Student: How does a binder grip a site that offers so little hydrophobic bulk? This one, on the hypervirulence associated protein TUDOR domain-containing protein, mixes small alanine, serine and glycine residues with histidines and charged side chains. The binder is a nanobody, and both chains are numbered sequentially, with no antibody numbering scheme.

Target sequence: MAEQEFHTGDHVSWASHSGRAYGVVREKLTERTHVRGHAVNASPQEPQYRIRNDDSGRDVAHRPEVLRHEPQ

Starting nanobody: QVQLVESGGGLVQPGGSLRLSCAASGFTFSGAFLTWVRQAPGKGPEWIADIFGDRTWYRDDSTKGRFTISRDNAKNTLYLQMTSLKPEDTALYYCTATVFLGPDSDSGKDYRGPGTQVTVSS

Computed backbone of the complex, before any changes:
């Protein structure tokens, strides 16, 4: 199954407790790493993205399937 | 162990109806953000509808007119009722869940199922 591609600087949105959250893609993750102290089990076959939340300034990691491109 | 397993796909004639199910286990279903996504051959994934708590969202008015997202928290199952199906609806349909790790976090872990094939053809 083809995955969505995101690039550094892309504006995106994702699900949060308060509705849609918005942010900017910082990095594609293709190996196990940590984001805000939480393990992220990314791989080349199942990549994730590190995103900076616009409101909180904090980084989160999400799979491409839950991200949506946002213009601007 | 988190699992999402879709079912209910198949071959259907144009104008027909199908109800897809996404059976979930290994997480608190009622607190998750759930989405139906489809992917046709040669295309990128296309989200269809979301459900979180009592709120639902649809990709557009055309989708809302033909598709209904719902869930049964007692059965840990997400549903997509599809009607007036068209050949353009042919795709692999899968569900995703974002499971929040704490009450105040706006981040969580994302999961998806392997999908169920829907083919609309005479």
């Amino acid at each position: 199954m083809a995955e969505q591609e995101f690039h550094t600087g892309d504006h995106v949105s994702w699900a949060s407790h308060s509705g849609r959250a918005y942010g900017v893609v910082r990095e594609k993750l293709t190996e196990r790493t940590h984001v805000r102290g939480h393990a992220v089990n990314a791989s080349p076959q199942e990549p994730q993205y590190r995103i900076r939340n616009d409101d909180s300034g904090r980084d989160v990691a999400h799979r491409p399937e839950v991200l949506r491109h946002e213009p601007q | 162990q988190v699992q999402l397993v879709e079912s209910g796909g198949g071959l259907v004639q144009p104008g027909g109806s199908l109800r897809l199910s996404c059976a979930a286990s290994g997480f608190t279903f009622s607190g998750a953000f759930l989405t139906w996504v489809r992917q046709a051959p040669g295309k990128g994934p296309e989200w269809i509808a979301d459900i979180f708590g009592d709120r639902t969202w649809y990709r557009d008015d055309s989708t809302k007119g033909r598709f209904t997202i719902s869930r049964d928290n007692a059965k840990n199952t997400l549903y997509l009722q599809m009607t007036s199906l068209k050949p353009e609806d042919t795709a692999l349909y899968y569900c995703t869940a974002t499971v929040f790790l704490g009450p105040d976090s706006d981040s969580g872990k994302d999961y998806r199922g392997p999908g169920t094939q829907v083919t609309v053809s005479s």

Tutor: The structures and outcomes here are all model predictions, so experiments might show different effects on binding. At the start, the binder lays Phe33, Phe52 and Phe100 along the target's Ala15 to His17 stretch, where a strand runs into a loop. Binder Asp110 hydrogen-bonds to target His62, while binder Asp50 and Arg112 form salt bridges with target Arg68 and Glu65, respectively. Each candidate is built on the best design so far, the reference, and compared with it.

Student: What happens with F52W in CDR2 together with F100I in CDR3?

Tutor: That candidate ranks lower. In the reference, Phe52 rests against target His17, and Phe100 covers target Ala15, Ser16 and His17. The candidate has no reliable predicted pose. Enlarging one ring or removing the other could spoil the fit, but this pair cannot tell us which.

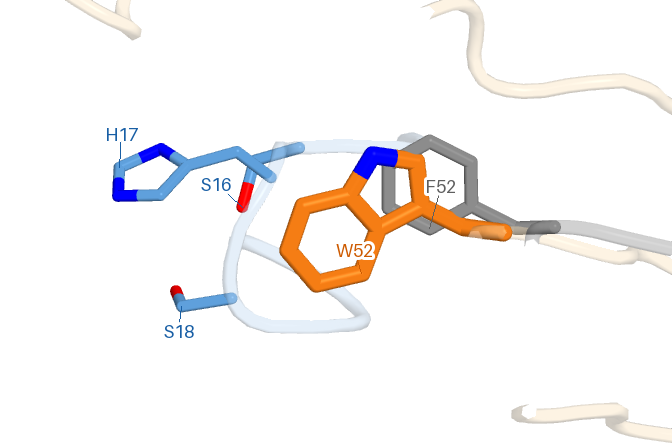
F52W beside target Ser16, His17 and Ser18, with the old side chain in gray, the new one in orange and target residues in blue. In every panel, a dashed line is a polar contact in that particular model; the text follows the consensus of the predictions, so the two can differ.

Student: And F100L on its own?

Tutor: It also ranks lower, and its placement on the target is uncertain. Leucine remains hydrophobic, so I infer that the flat face of Phe100 matters for lying along target Ala15 to His17.

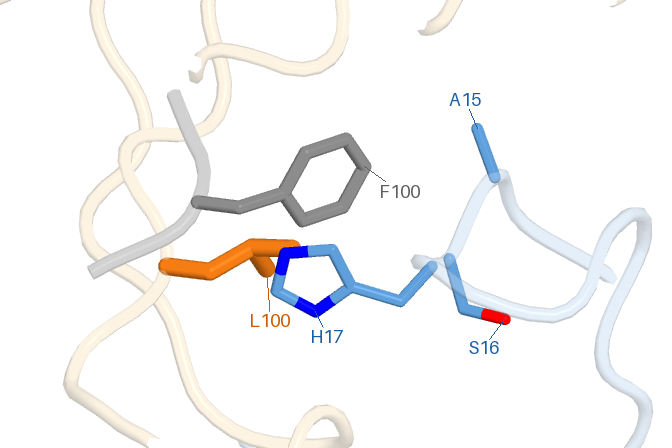
F100L with target Ala15, Ser16 and His17.

Student: How does F33Y in CDR1 fare?

Tutor: It ranks higher and becomes the reference. Tyr33 keeps phenylalanine's contact with target Ala15 and also reaches Gly19. Glycine leaves its backbone exposed, so a ring extended by a hydroxyl can plausibly lie close against it.

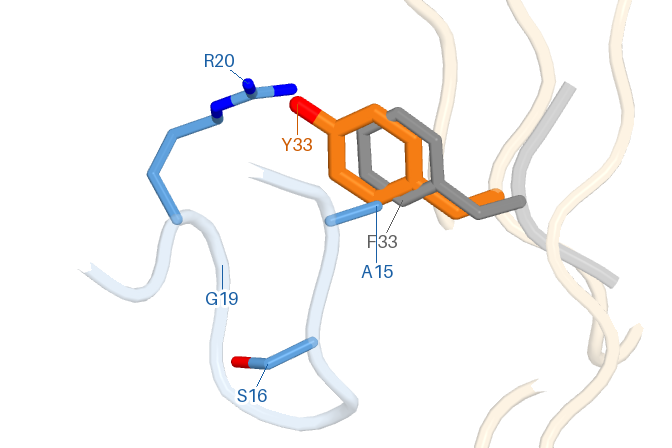
F33Y with target Ala15, Ser16, Gly19 and Arg20.

Student: What about V99P in CDR3?

Tutor: This one ranks far lower. Val99 has no lasting contact with the target, and the candidate has no dependable pose, so contacts don't explain the drop. Proline restricts the backbone and removes its amide hydrogen, which may distort the loop carrying Phe100.

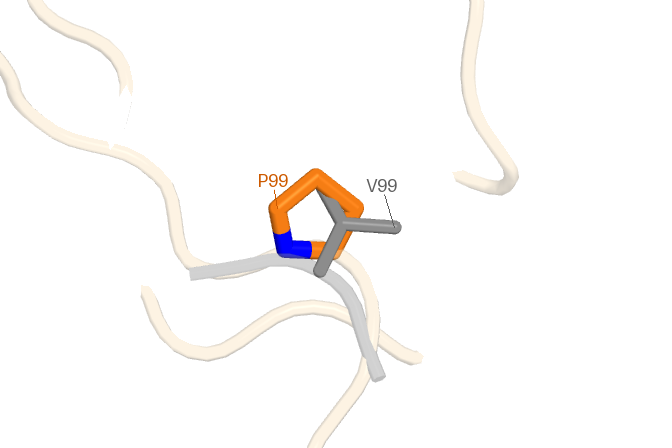
V99P, with the variant laid onto the earlier design's pose and no target residue near enough to draw.

Student: Where does F100T land?

Tutor: Lower than the reference, with no trustworthy pose. Threonine is short, branched and polar, and probably cannot span target Ala15, Ser16 and His17 as the ring does.

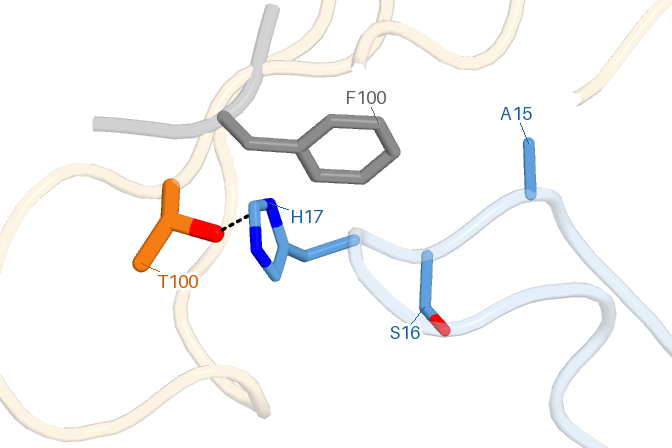
F100T with target Ala15, Ser16 and His17.

Student: What does D104E do in CDR3?

Tutor: The ranking is about the same, so Asp104 stays. Aspartate forms salt bridges with target Arg36 and Arg58, whereas the longer glutamate only grazes His17. Those bridges may be worth little, as is common for charge pairs exposed to water.

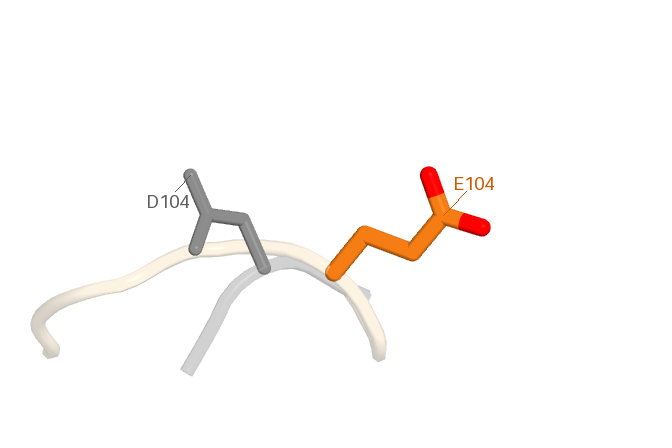
D104E, with the old binder laid onto the new pose and no target residue near enough to draw.

Student: And F100Q?

Tutor: It ranks lower. Gln100 still touches target His17 but gives up Ala15 and Ser16. Elsewhere, binder Phe52 gains target Ser18, while binder Tyr94, Thr96 and Asp110 lose their packing against target Glu65, Val66 and His62, respectively. A flexible amide seems a poor substitute for a broad ring.

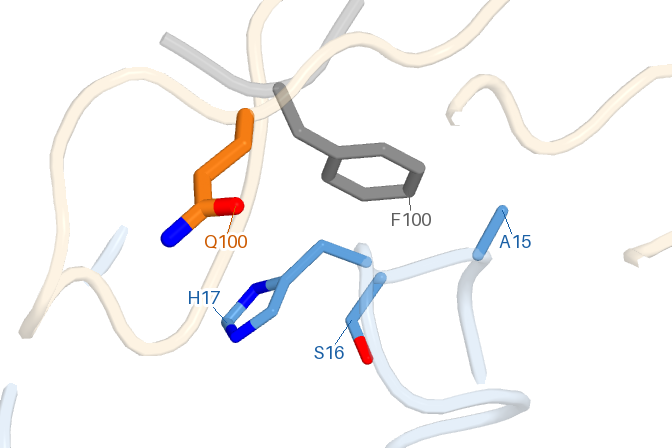
F100Q with target Ala15, Ser16 and His17.

Student: S105R puts a positive charge in CDR3. What follows?

Tutor: The candidate ranks about level and is not kept. Like serine, Arg105 lies against target His17 and hydrogen-bonds to it through its own backbone, which may be why the side chain matters little. Binder Phe52 gains target Ser18 and Gly19. Meanwhile, binder Thr96 and Asp110 lose packing against target Val66 and His62, and binder Asp106 loses its hydrogen bond to target Asn53.

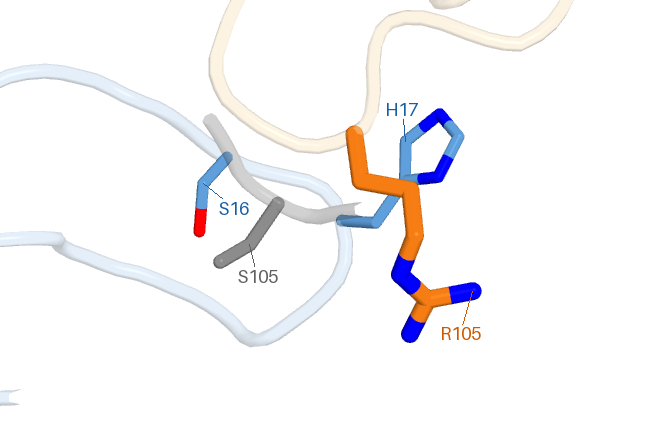
S105R with target Ser16 and His17.

Student: How about lysine there, S105K?

Tutor: Again the rank is essentially unchanged, and Ser105 stays. Lys105 touches target His17 without the backbone hydrogen bond, so even that bond appears dispensable. Binder Phe52 picks up target Gly19, and binder Thr96 loses target Val66.

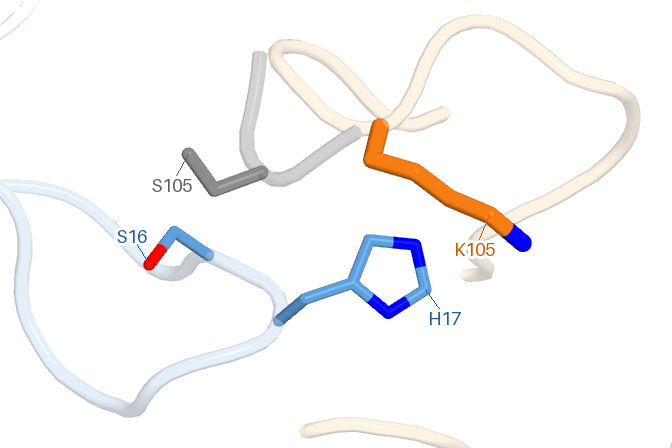
S105K with target Ser16 and His17.

Student: What comes of K109G, further along CDR3?

Tutor: It ranks far higher and is the new reference. Lys109 only brushes target Ala39, and glycine makes no persistent contact, so the local contacts don't explain the gain. Elsewhere, binder Arg55 gains a hydrogen bond to the backbone of target Ser18, binder Trp57 meets target Gly19, and binder Tyr94 trades target Glu65 for Met1. Binder Thr96 loses target Val66, and binder Asp106 loses a hydrogen bond to target Ser56. Removing a positive charge near an arginine-rich surface may help, or the loop may settle differently.

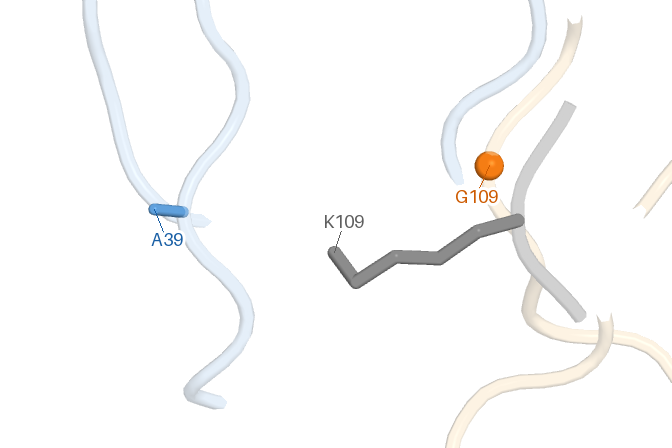
K109G with target Ala39.

Student: Suppose Y33A is combined with S105K?

Tutor: The pair ranks far lower, and no pose can be assigned with confidence. In the reference, Tyr33 covers target Ala15 and Gly19, and the Ser105 backbone bonds to target His17. Since S105K alone is neutral on an earlier reference, losing the ring is the likelier cause, though Y33A is not isolated.

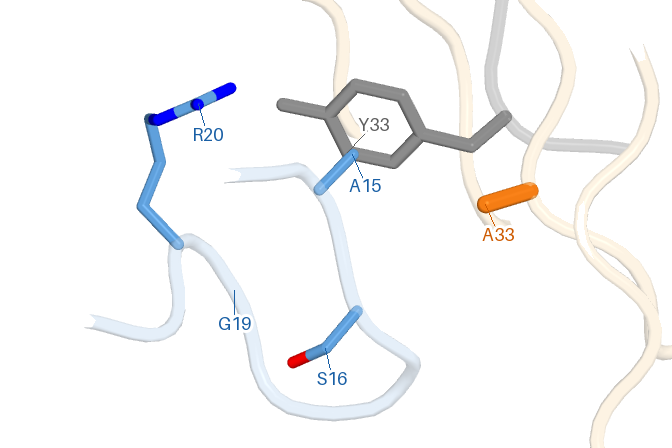
Y33A with target Ala15, Ser16, Gly19 and Arg20.

Student: And the single mutation Y33K?

Tutor: Far lower too, with its pose unresolved. Lysine has length but no flat face to set against target Ala15 and Gly19, and its charge may be unwelcome near target Arg20.

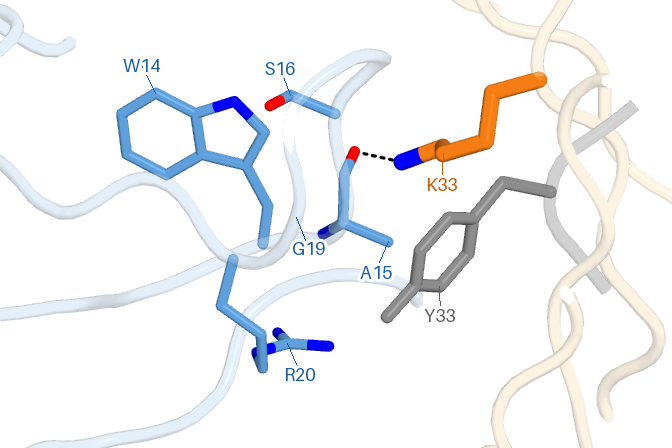
Y33K with target Trp14, Ala15, Ser16, Gly19 and Arg20.

Student: What about Y33W with G109L?

Tutor: This candidate ranks higher, and both mutations enter the reference. Trp33 keeps target Ala15 and Gly19 and extends to Arg20, while Leu109, like glycine, has no stable target contact. Binder Arg112 gains a salt bridge with target Glu65, as binder Trp57 and Thr98 lose target Gly19 and Ala15. The broader ring is a plausible cause, but the mutations arrive together. Leucine's acceptability also suggests that K109G owes more to removing lysine than to glycine's flexibility.

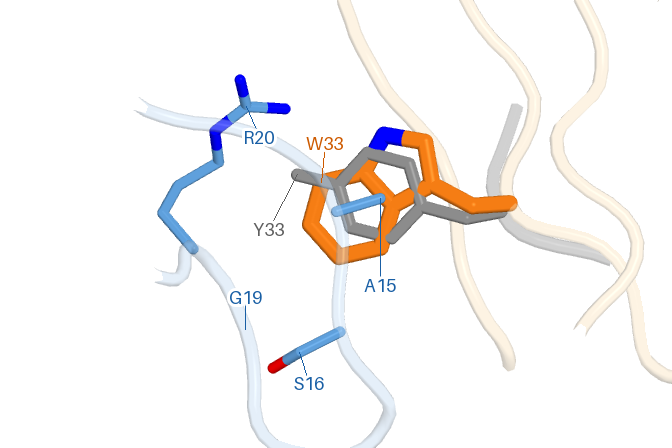
Y33W with target Ala15, Ser16, Gly19 and Arg20.

Student: How does W33E do alongside R55K in CDR2?

Tutor: It ranks far lower and yields no reliable pose. The mutations remove the ring covering target Ala15, Gly19 and Arg20, and replace the arginine that bonds to the backbone of target Ser18. Glutamate could in principle pair with Arg20, but nothing suggests that this compensates. Either mutation may contribute.

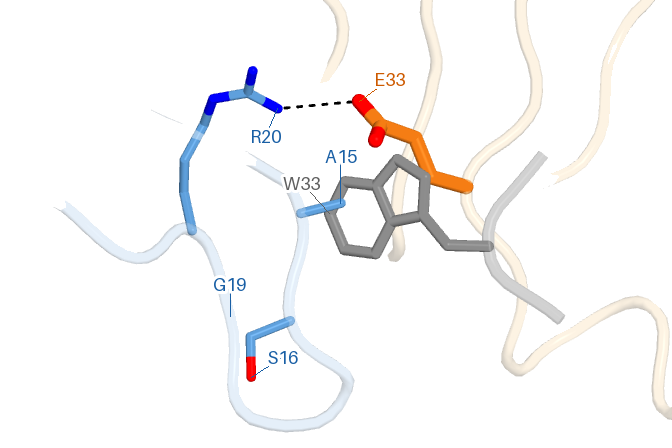
W33E with target Ala15, Ser16, Gly19 and Arg20.

Student: And W33F with D110L in CDR3?

Tutor: That combination ranks far lower. Phe33 still touches target Ala15, Gly19 and Arg20. Asp110, however, hydrogen-bonds to target His62 and the Arg63 backbone and nestles against both and Val66, whereas Leu110 merely skims Glu65 and Val66. Leucine's side chain cannot accept hydrogen bonds, which may be why the pose shifts. Binder Pro45, Leu101 and Asp106 lose contacts with target Gln4, His38 and Trp14, respectively. New contacts, including a salt bridge from binder Asp50 to target Arg20, apparently fall short. The pair alone cannot apportion the drop.

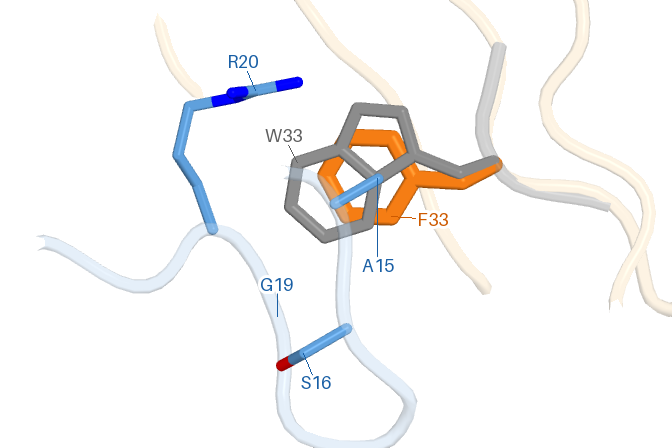
W33F with target Ala15, Ser16, Gly19 and Arg20, the old binder laid onto the new pose.

Student: What does W33F do by itself?

Tutor: Even alone, it ranks far lower. Here Phe33 reaches only target Ala15, leaving Gly19 and Arg20. Binder Phe100 also loses target Ala15, and binder Asp106 trades contacts with target Trp14 for Ser56 and Val60. This isolates position 33 and suggests that tryptophan's breadth matters beyond simply being aromatic.

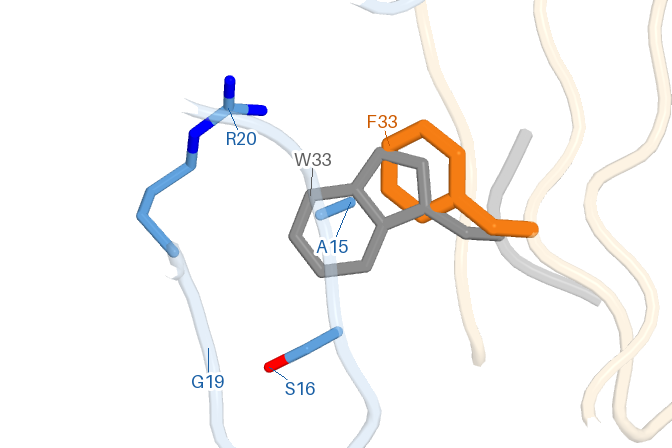
W33F with target Ala15, Ser16, Gly19 and Arg20.

Student: And the charge reversal D110K?

Tutor: It ranks far lower than the reference. Lys110 abandons target His62, Arg63 and Val66, instead touching Glu65 and bonding to its backbone. The pose shifts, and the same contacts with target Gln4, His38 and Trp14 disappear as in the candidate carrying D110L. Binder Trp57 gains target Gly19, and binder Ser105 and Asp106 gain hydrogen bonds to target His17. I infer that a short, acidic hydrogen-bond acceptor at 110 helps hold the binder in register.

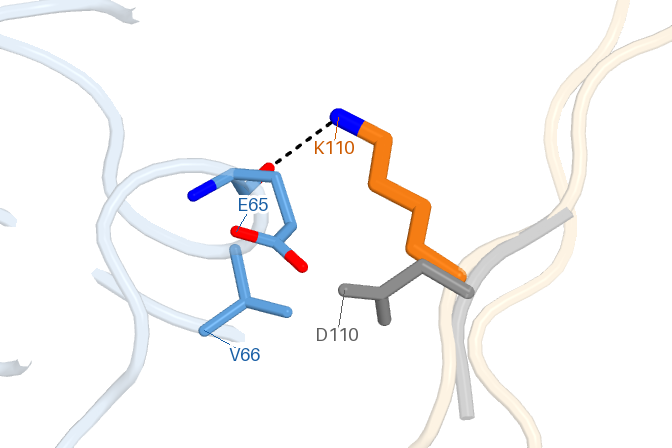
D110K with target Glu65 and Val66, the old binder laid onto the new pose.

Student: Which design is best overall?

Tutor: The one carrying F33W and K109L relative to the start. It ranks far higher than the starting nanobody, and its interface is predicted with confidence.

Final nanobody: QVQLVESGGGLVQPGGSLRLSCAASGFTFSGAWLTWVRQAPGKGPEWIADIFGDRTWYRDDSTKGRFTISRDNAKNTLYLQMTSLKPEDTALYYCTATVFLGPDSDSGLDYRGPGTQVTVSS

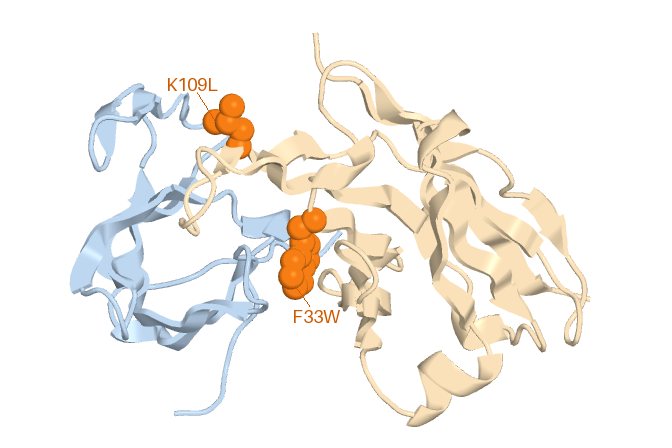
The whole final complex, with the target in pale blue, the binder in pale orange and side chains that differ from the start as orange spheres.

Student: So what does this target want from a binder?

Tutor: The predictions favor broad aromatic faces over the target's Ala15 to Arg20 stretch: tryptophan at binder position 33 for Ala15, Gly19 and Arg20, and phenylalanine at 100 for Ala15, Ser16 and His17. They also favor aspartate at 110, bonded to target His62 and the Arg63 backbone, and an uncharged residue such as glycine or leucine at 109.

Around these, binder Asp50 and Arg112 pair with target Arg68 and Glu65, and binder Asp106 bonds to target Trp14 and Asn53, though no mutation tests their importance. Binder positions 104 and 105 tolerate the substitutions tried without benefit. For predicted binding, avoid smaller or charged residues at 33, non-aromatic ones at 100, proline at 99, lysine at 109 and the loss of aspartate at 110.